Interviewer: The starting design is a 77-residue minibinder: GLTEELFRLLKEFTEIAKGKDGLFEMIDLWEQLEDVIKKLKEEARKTGKDTPEFRKFIKEAKDTIDNSLIDHFTKYV

Its target is a methyltransferase domain protein from Christensenella: MKTPDEVLQNCKRPEGEIGEQTIRRMNESHAELTTWGFSHFDVEDSAAVLDIGCGGGKALKQLSQRTRKGKLFGIDYSETSVRVAKQENEADVASGKMEVVHGSVSDLPFRDGMFDLVTTVESYYFWPDLAHDFREVRRVMKPGGIFAIVAEMYNHDSQSEEDKYIVKTLKMHNNTPEELKTMLKEAGFMEVTVDTRKEKGWLCAIATK

A model of the two together, with the target as the first chain:
């Protein structure tokens, strides 16, 4: 029988059989959040796209459908996630439209100015060093490119005790919209906006290079 | 008995797991489920009723608990 802590840690970094079950469930449970978040930007049909912390690849699938001529990349620190994402997007990977790599946001294996759009869904809380990592994201973006952060939790006056427990247990960054906006501006992003749906606890930040 | 208590706890656990609320109730029920399963296994060992059928029953209960935890916790992260 798996402990509550064991299951919760696999939501952060999926490993083995329990990790794979967790990823597949998160693909299902994050679909509405991802759709809402991705409504905050338009993307060119031929865009170069990166999804950081791509998990099981559901967000990548949505992005691929919006970029018929585009090139897409996913990156995740979990090898289990990378494998599931490739399975979820098998046709696009086989055709060369999509690549999914194992790696860290702190050292992105891409050249400067490569992407029109960078997304991250339910991932930024776990990044090792937000100041450094936001600069790494900016480095790989084209001038005028868009960085989108989508999250189902953020710090606010009405944040539940359950959410606070999760934040503490997983050692998550727990930022207000204003704190997140400030950190993105300090990393060199322009025109940072943050939208929230407080009744759902959802946040979407949009930052332009 | 212990079997009836197991089913009662499982029903409550799985219902709470369907929602977004009740994280702390889930953890408390999980501890109660662990205790009941431990007692069931001890009783089966002492009474010579640790059969393949009993082991399958316990495995199915444990799988239900694991799946319910995954269902619930993935709503927070």
């Amino acid at each position: 029988m798996k402990t509550p802590d064991e299951v919760l840690q696999n939501c952060k970094r999926p490993e083995g059989e329990i990790g794979e079950q967790t990823i597949r469930r998160m693909n299902e449970s994050h679909a509405e959040l991802t759709t809402w978040g991705f409504s905050h930007f338009d993307v060119e049909d031929s865009a170069a796209v990166l999804d950081i912390g791509c998990g099981g690849g559901k967000a990548l699938k949505q992005l691929s459908q919006r970029t018929r001529k585009g090139k897409l990349f996913g990156i995740d620190y979990s090898e289990t996630s990378v494998r599931v994402a490739k399975q979820e997007n098998e046709a696009d990977v086989a055709s060369g439209k999509m690549e999914v790599v194992h790696g860290s946001v702190s050292d992105l294996p891409f050249r400067d100015g490569m992407f029109d759009l960078v997304t991250t869904v339910e991932s930024y809380y776990f990044w090792p060093d937000l100041a450094h990592d936001f600069r790494e994201v900016r480095r790989v973006m084209k001038p005028g490119g868009i960085f989108a952060i989508v999250a189902e939790m953020y710090n606010h006056d009405s944040q539940s005790e359950e959410d606070k427990y999760i934040v503490k247990t997983l050692k998550m960054h727990n930022n207000t919209p204003e704190e997140l906006k400030t950190m993105l501006k300090e990393a060199g992003f322009m025109e940072v906006t943050v939208d929230t749906r407080k009744e759902k606890g959802w946040l979407c930040a949009i930052a332009t290079k | 008995g212990l079997t009836e208590e197991l089913f009662r706890l499982l029903k409550e656990f799985t219902e709470i797991a369907k929602g977004k609320d009740g994280l702390f109730e889930m953890i408390d029920l999980w501890e109660q489920l662990e205790d009941v399963i431990k007692k069931l296994k001890e009783e089966a060992r002492k009474t010579g009723k640790d059969t393949p059928e009993f082991r399958k029953f316990i495995k199915e209960a444990k799988d239900t608990i694991d799946n319910s935890l995954i269902d619930h916790f993935t709503k927070y992260v």

How does the binder sit?

Designer: It uses its second and third helices. Binder W30, L69 and F73 cover the target's N-terminal stretch, M1 to L8. Binder L23, F24 and I27 meet the target helix around Y165, while T74 lies against target R25 and M26. The structures, and every gain, loss or tie described, are computed rather than measured.

Interviewer: What happens with F24->L and I27->L, in helix 2?

Designer: F24 touches target E161, E162 and Y165, and I27 touches P4 and Y165. The variant ranks worse. L24 has no stable contact and L27 keeps only target P4. Losing cover on Y165 may be the cost, though the replacements cannot be judged separately.

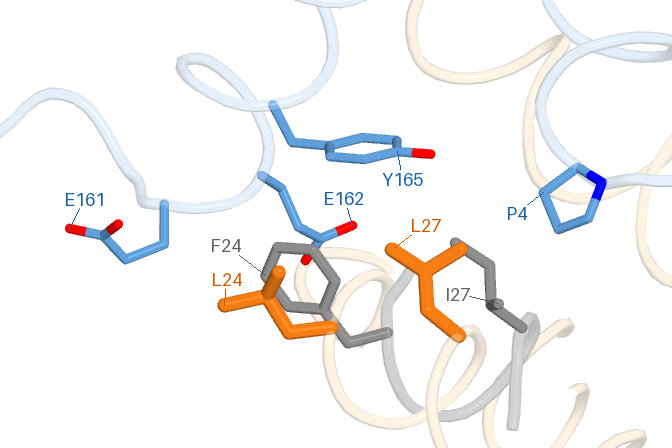
F24->L and I27->L, with old side chains gray, new ones orange, and target P4, E161, E162 and Y165 blue. Here and below, any dashes link polar atoms that lie close in one sampled model; a bond that most other predictions lack is treated as absent in the text.

Interviewer: And I37->K, further along that helix?

Designer: I37 only grazes target M1, and the ranking is about unchanged. Lysine finds no lasting partner, so there is probably little at stake. The starting design remains the baseline.

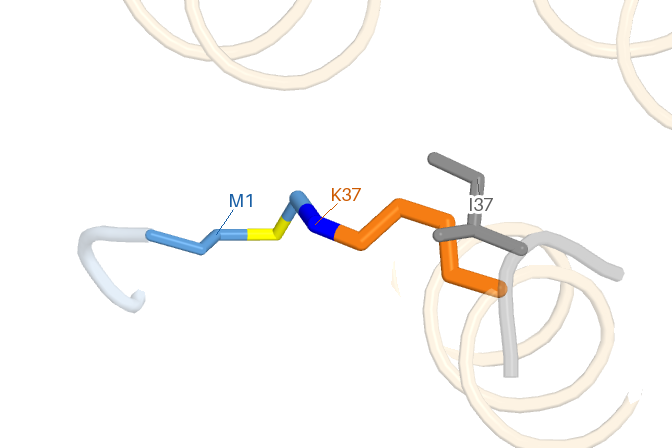
I37->K beside target M1.

Interviewer: What about F73->Q with Y76->R, in helix 3?

Designer: F73 rests on target P4, V7 and L8, and Y76 on E162 and I166. The pair ranks about level and is not kept. Q73 hydrogen-bonds to the target backbone at P4 and L8, while R76 forms salt bridges with E162 and D163. These polar contacts may offset the lost aromatic packing.

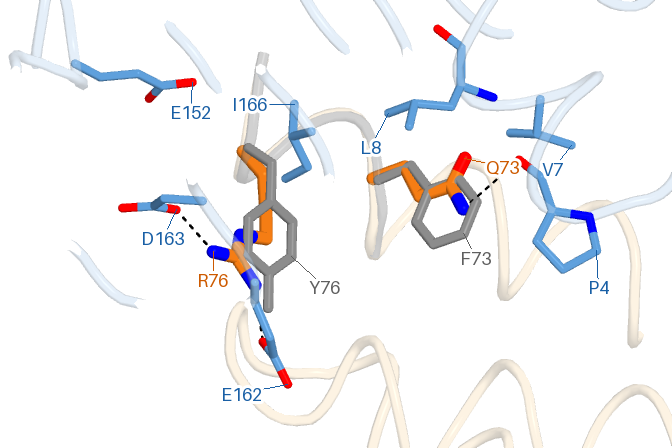
F73->Q and Y76->R with target P4, V7, L8, E162, D163 and I166.

Interviewer: How does K20->M fare?

Designer: This loop lysine just brushes target K200. The variant is predicted to bind more weakly. M20 holds no contact and the binder sits differently, which so faint an original contact doesn't explain.

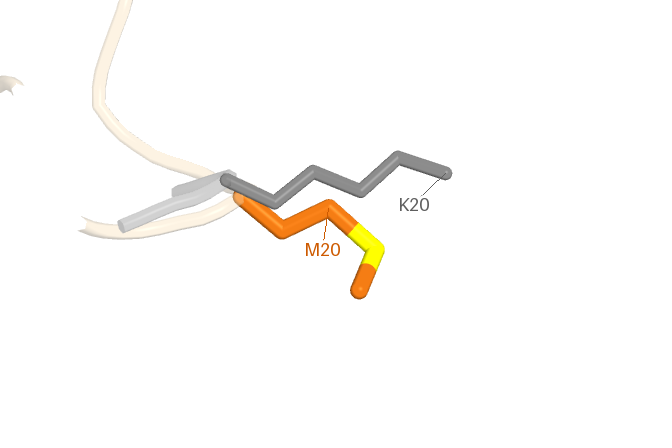
K20->M, with the old binder laid onto the new pose.

Interviewer: And its neighbor, G19->V?

Designer: G19 has no regular contact with the target. The variant ranks far worse, with no reliable placement of the binder. The loop may need a backbone shape that glycine allows and branched valine resists.

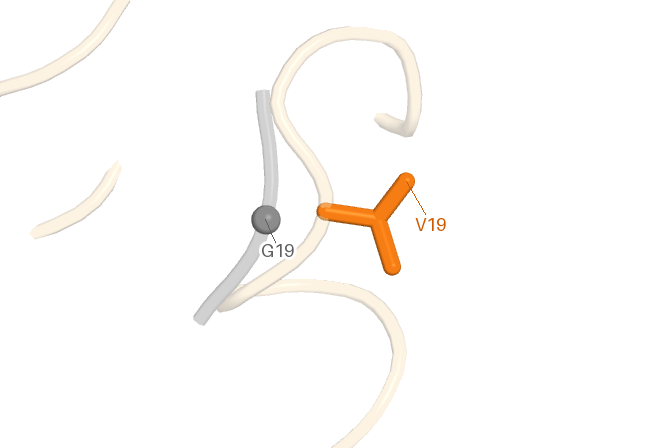
G19->V, with the variant laid onto the earlier design's pose.

Interviewer: What does E34->D do?

Designer: E34, in helix 2, leans on target M1. The replacement is predicted to boost binding and enters the baseline. D34 still touches M1, and binder D66 gains a salt bridge to target K2. Perhaps the shorter acid lets the target's N-terminus settle differently.

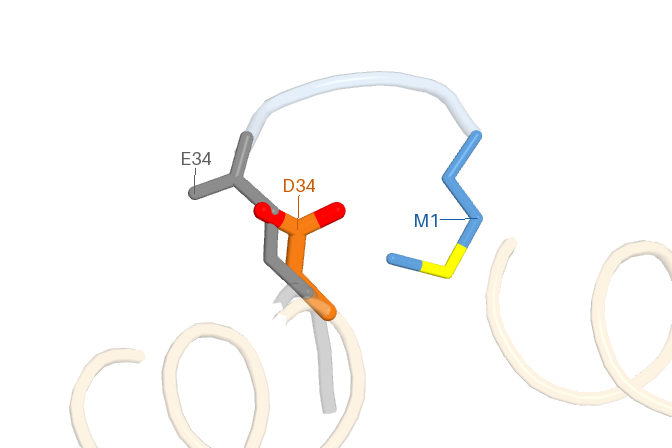
E34->D beside target M1.

Interviewer: And D71->W?

Designer: D71, in helix 3, forms a salt bridge with target R25. Predicted binding is about the same, so aspartate stays. Tryptophan lies against R25, apparently trading charge pairing for packing of similar worth.

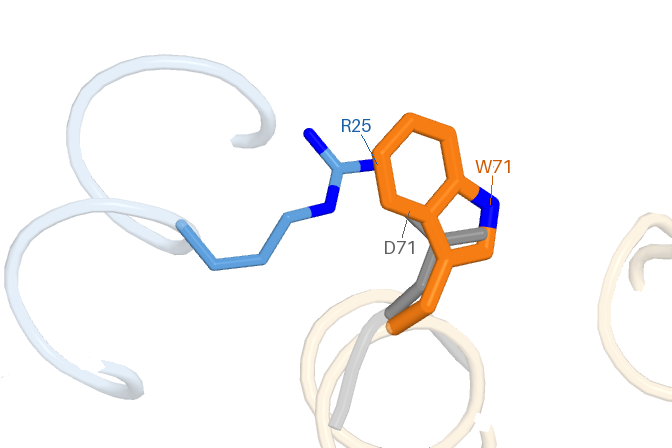
D71->W beside target R25.

Interviewer: What about L69->Q, in the same helix?

Designer: L69 sits against target P4 and V7. This variant is predicted to bind more tightly and becomes the baseline. Q69 keeps both contacts and hydrogen-bonds to the backbone of target K2. Binder I37 and D66 pick up contact with M1, though the D66 salt bridge goes. Glutamine seems long enough to preserve the packing while its amide secures the target's backbone.

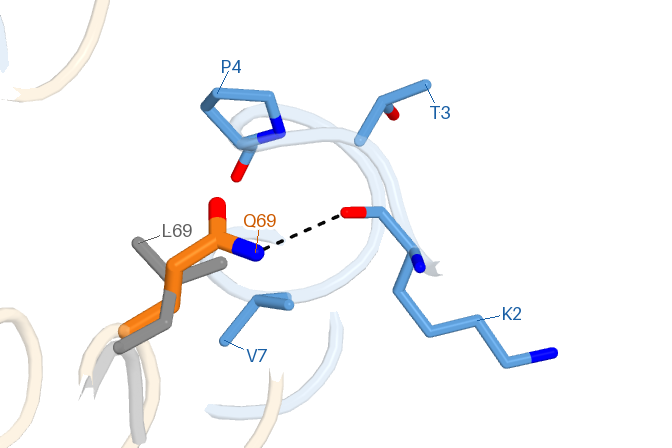
L69->Q with target K2, T3, P4 and V7.

Interviewer: How about L23->Y?

Designer: L23, in helix 2, contacts target E162, Y165 and I166. The variant ranks far lower. Tyrosine keeps those, reaches P4 and makes a backbone hydrogen bond to E162. Other contacts appear too, but binder F24 loses target E162 and I27 loses Y165. The larger ring may push its neighbors out of place.

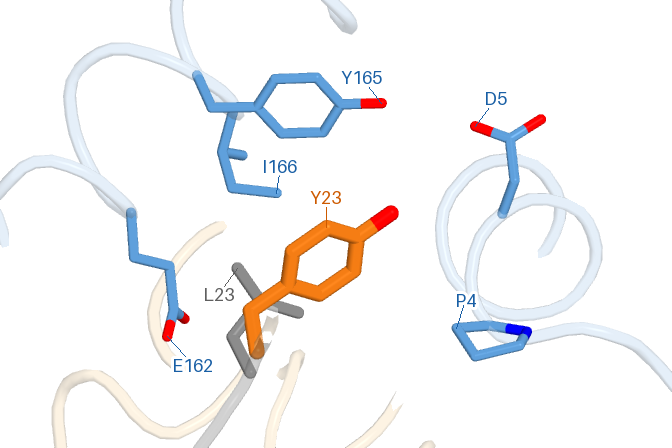
L23->Y with target P4, D5, E162, Y165 and I166.

Interviewer: And W30->K?

Designer: W30, in helix 2, spans target M1 through P4 and hydrogen-bonds to the K2 backbone. The replacement is predicted to diminish binding sharply, and no dependable pose emerges. A thin, charged chain presumably cannot stand in for that broad ring.

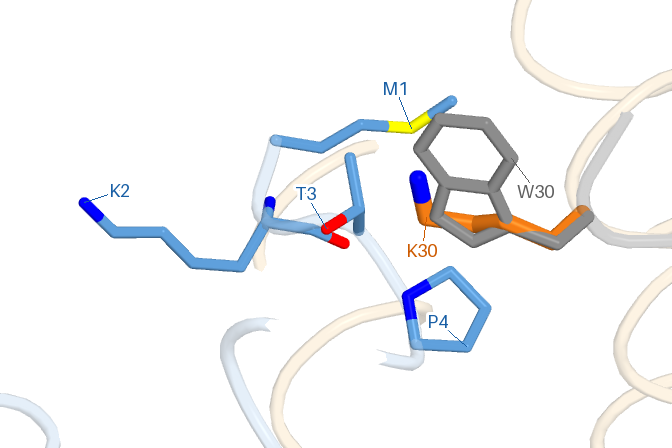
W30->K laid onto the earlier design's pose, with target M1, K2, T3 and P4.

Interviewer: What comes of T74->D?

Designer: T74, in helix 3, touches target R25 and M26, with a backbone hydrogen bond to S29. The variant ranks far worse, and its position on the target is uncertain. Burying a charge beside M26 is a plausible cost, even with R25 nearby.

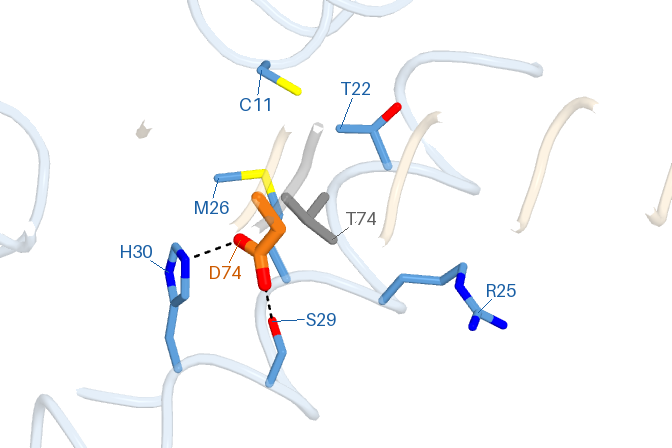
T74->D with target C11, T22, R25, M26, S29 and H30.

Interviewer: And K20->A together with D66->K?

Designer: In this baseline, K20 forms a salt bridge with target D163. D66, in helix 3, touches target M1 and K2 and hydrogen-bonds to the K2 backbone. The variant is predicted to bind much more weakly. A20 merely skims target E162, K66 bonds to Q21 instead, and helix 2 sheds some packing despite new hydrogen bonds nearby. Either lost anchor could be responsible.

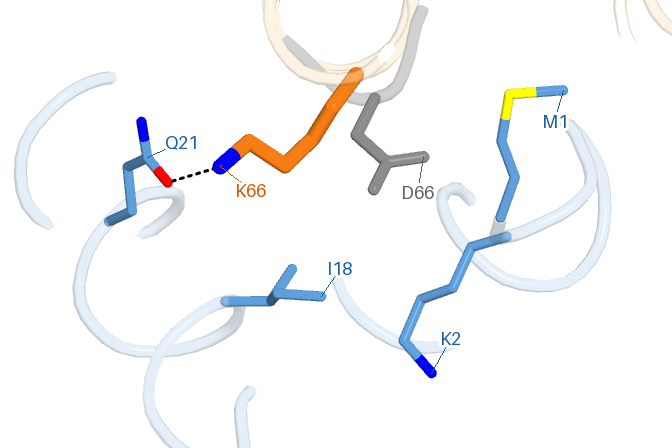
D66->K with target M1, K2, I18 and Q21.

Interviewer: What about L33->E with F73->Y?

Designer: L33, in helix 2, scarcely reaches target M1, while F73 now nestles among P4, V7, L8 and I166. The pair ranks far lower. E33 stays marginal, Y73 loses target I166, and binder Q69 loses P4. A hydroxyl on a rigid ring may fit poorly where flexible glutamine seemed tolerable, or glutamate may unsettle the binder's own packing.

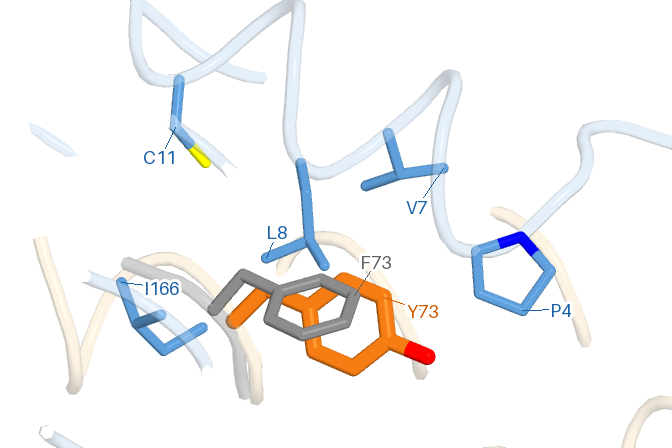
F73->Y with target P4, V7, L8, C11 and I166.

Interviewer: How does W30->Y compare?

Designer: It replaces the ring that covers target M1 through P4 and bonds to K2, and it ranks worse than the baseline. Tyrosine covers the same stretch but lacks the hydrogen bond, suggesting that an aromatic face does only part of the job.

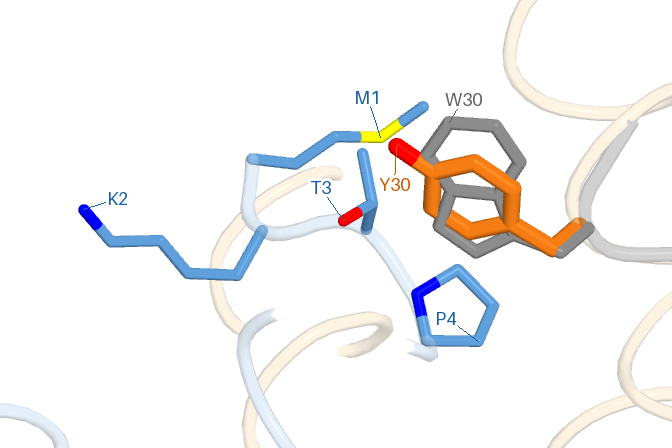
W30->Y with target M1, K2, T3 and P4.

Interviewer: And K62->E with K75->Q?

Designer: Both are in helix 3, where K62 touches target M1 and K75 grazes E152. The variant ranks higher, and both replacements join the baseline. The contacts are essentially unchanged and don't explain it. Less positive charge near the target's N-terminus might help, but neither replacement can take the credit alone.

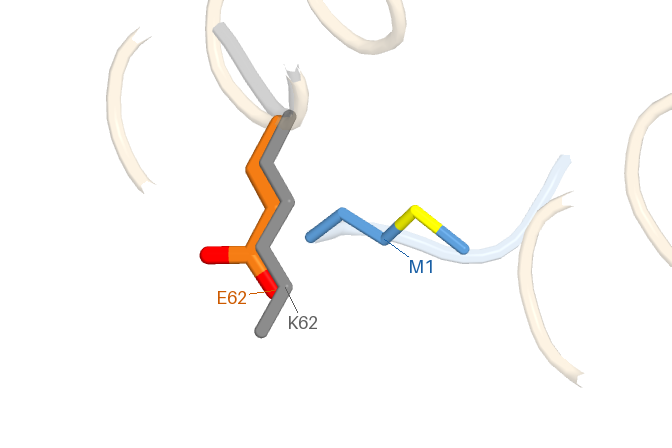
K62->E beside target M1.

Interviewer: What about W30->L?

Designer: W30 still lies along target M1 through P4, bonded to the K2 backbone. With leucine, the design is predicted to bind far more weakly. L30 reaches only M1 and P4, binder I27 and Q69 lose target P4, and I37 loses M1. Tryptophan probably holds this stretch in place for its neighbors.

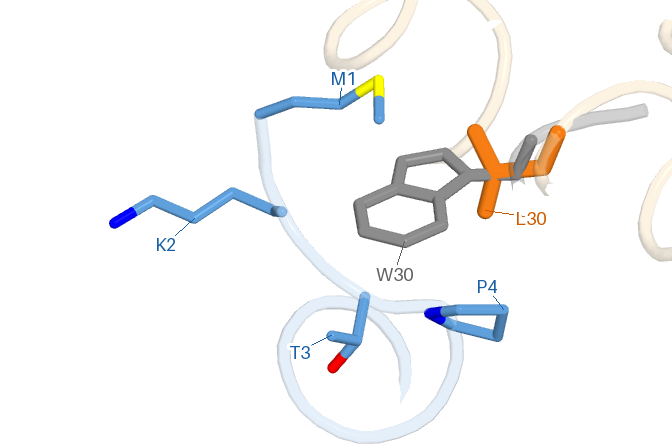
W30->L with target M1, K2, T3 and P4.

Interviewer: Which design ranks best overall?

Designer: The one carrying E34->D, K62->E, L69->Q and K75->Q. It ranks far better than the start, with a confidently predicted interface: GLTEELFRLLKEFTEIAKGKDGLFEMIDLWEQLDDVIKKLKEEARKTGKDTPEFRKFIKEAEDTIDNSQIDHFTQYV

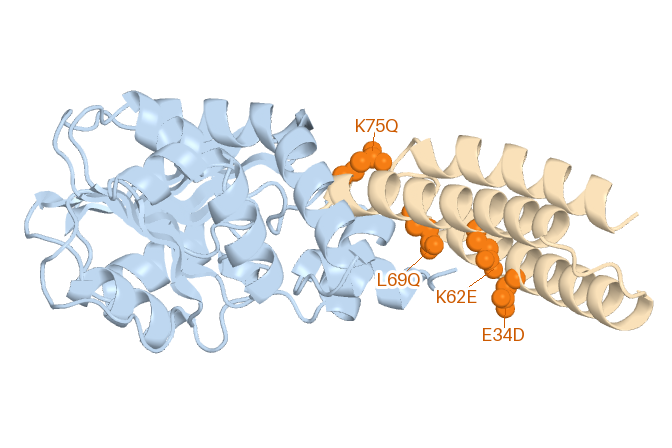
The whole final complex, target pale blue and binder pale orange, with side chains that differ from the start as orange spheres.

Interviewer: So what does this target want from a binder?

Designer: The predictions favor a close hold on the target's N-terminus. That means tryptophan at binder position 30, with D66 and Q69 joining it in hydrogen-bonding to the target's K2 backbone, and the acids D34 and E62 beside target M1. They also favor nonpolar L23, F24 and I27 against target Y165. Binder F73 covers target P4, V7 and L8, and V77 tucks against C11, F126 and L170, though no variant tests that valine.

There is some latitude at binder positions 37 and 71, and for Q73 paired with R76. The predictions argue against lysine, leucine or tyrosine at 30, tyrosine at 23, aspartate at 74, and valine at 19 or methionine at 20 in the loop. They also disfavor the pairs L24 with L27, A20 with K66, and E33 with Y73.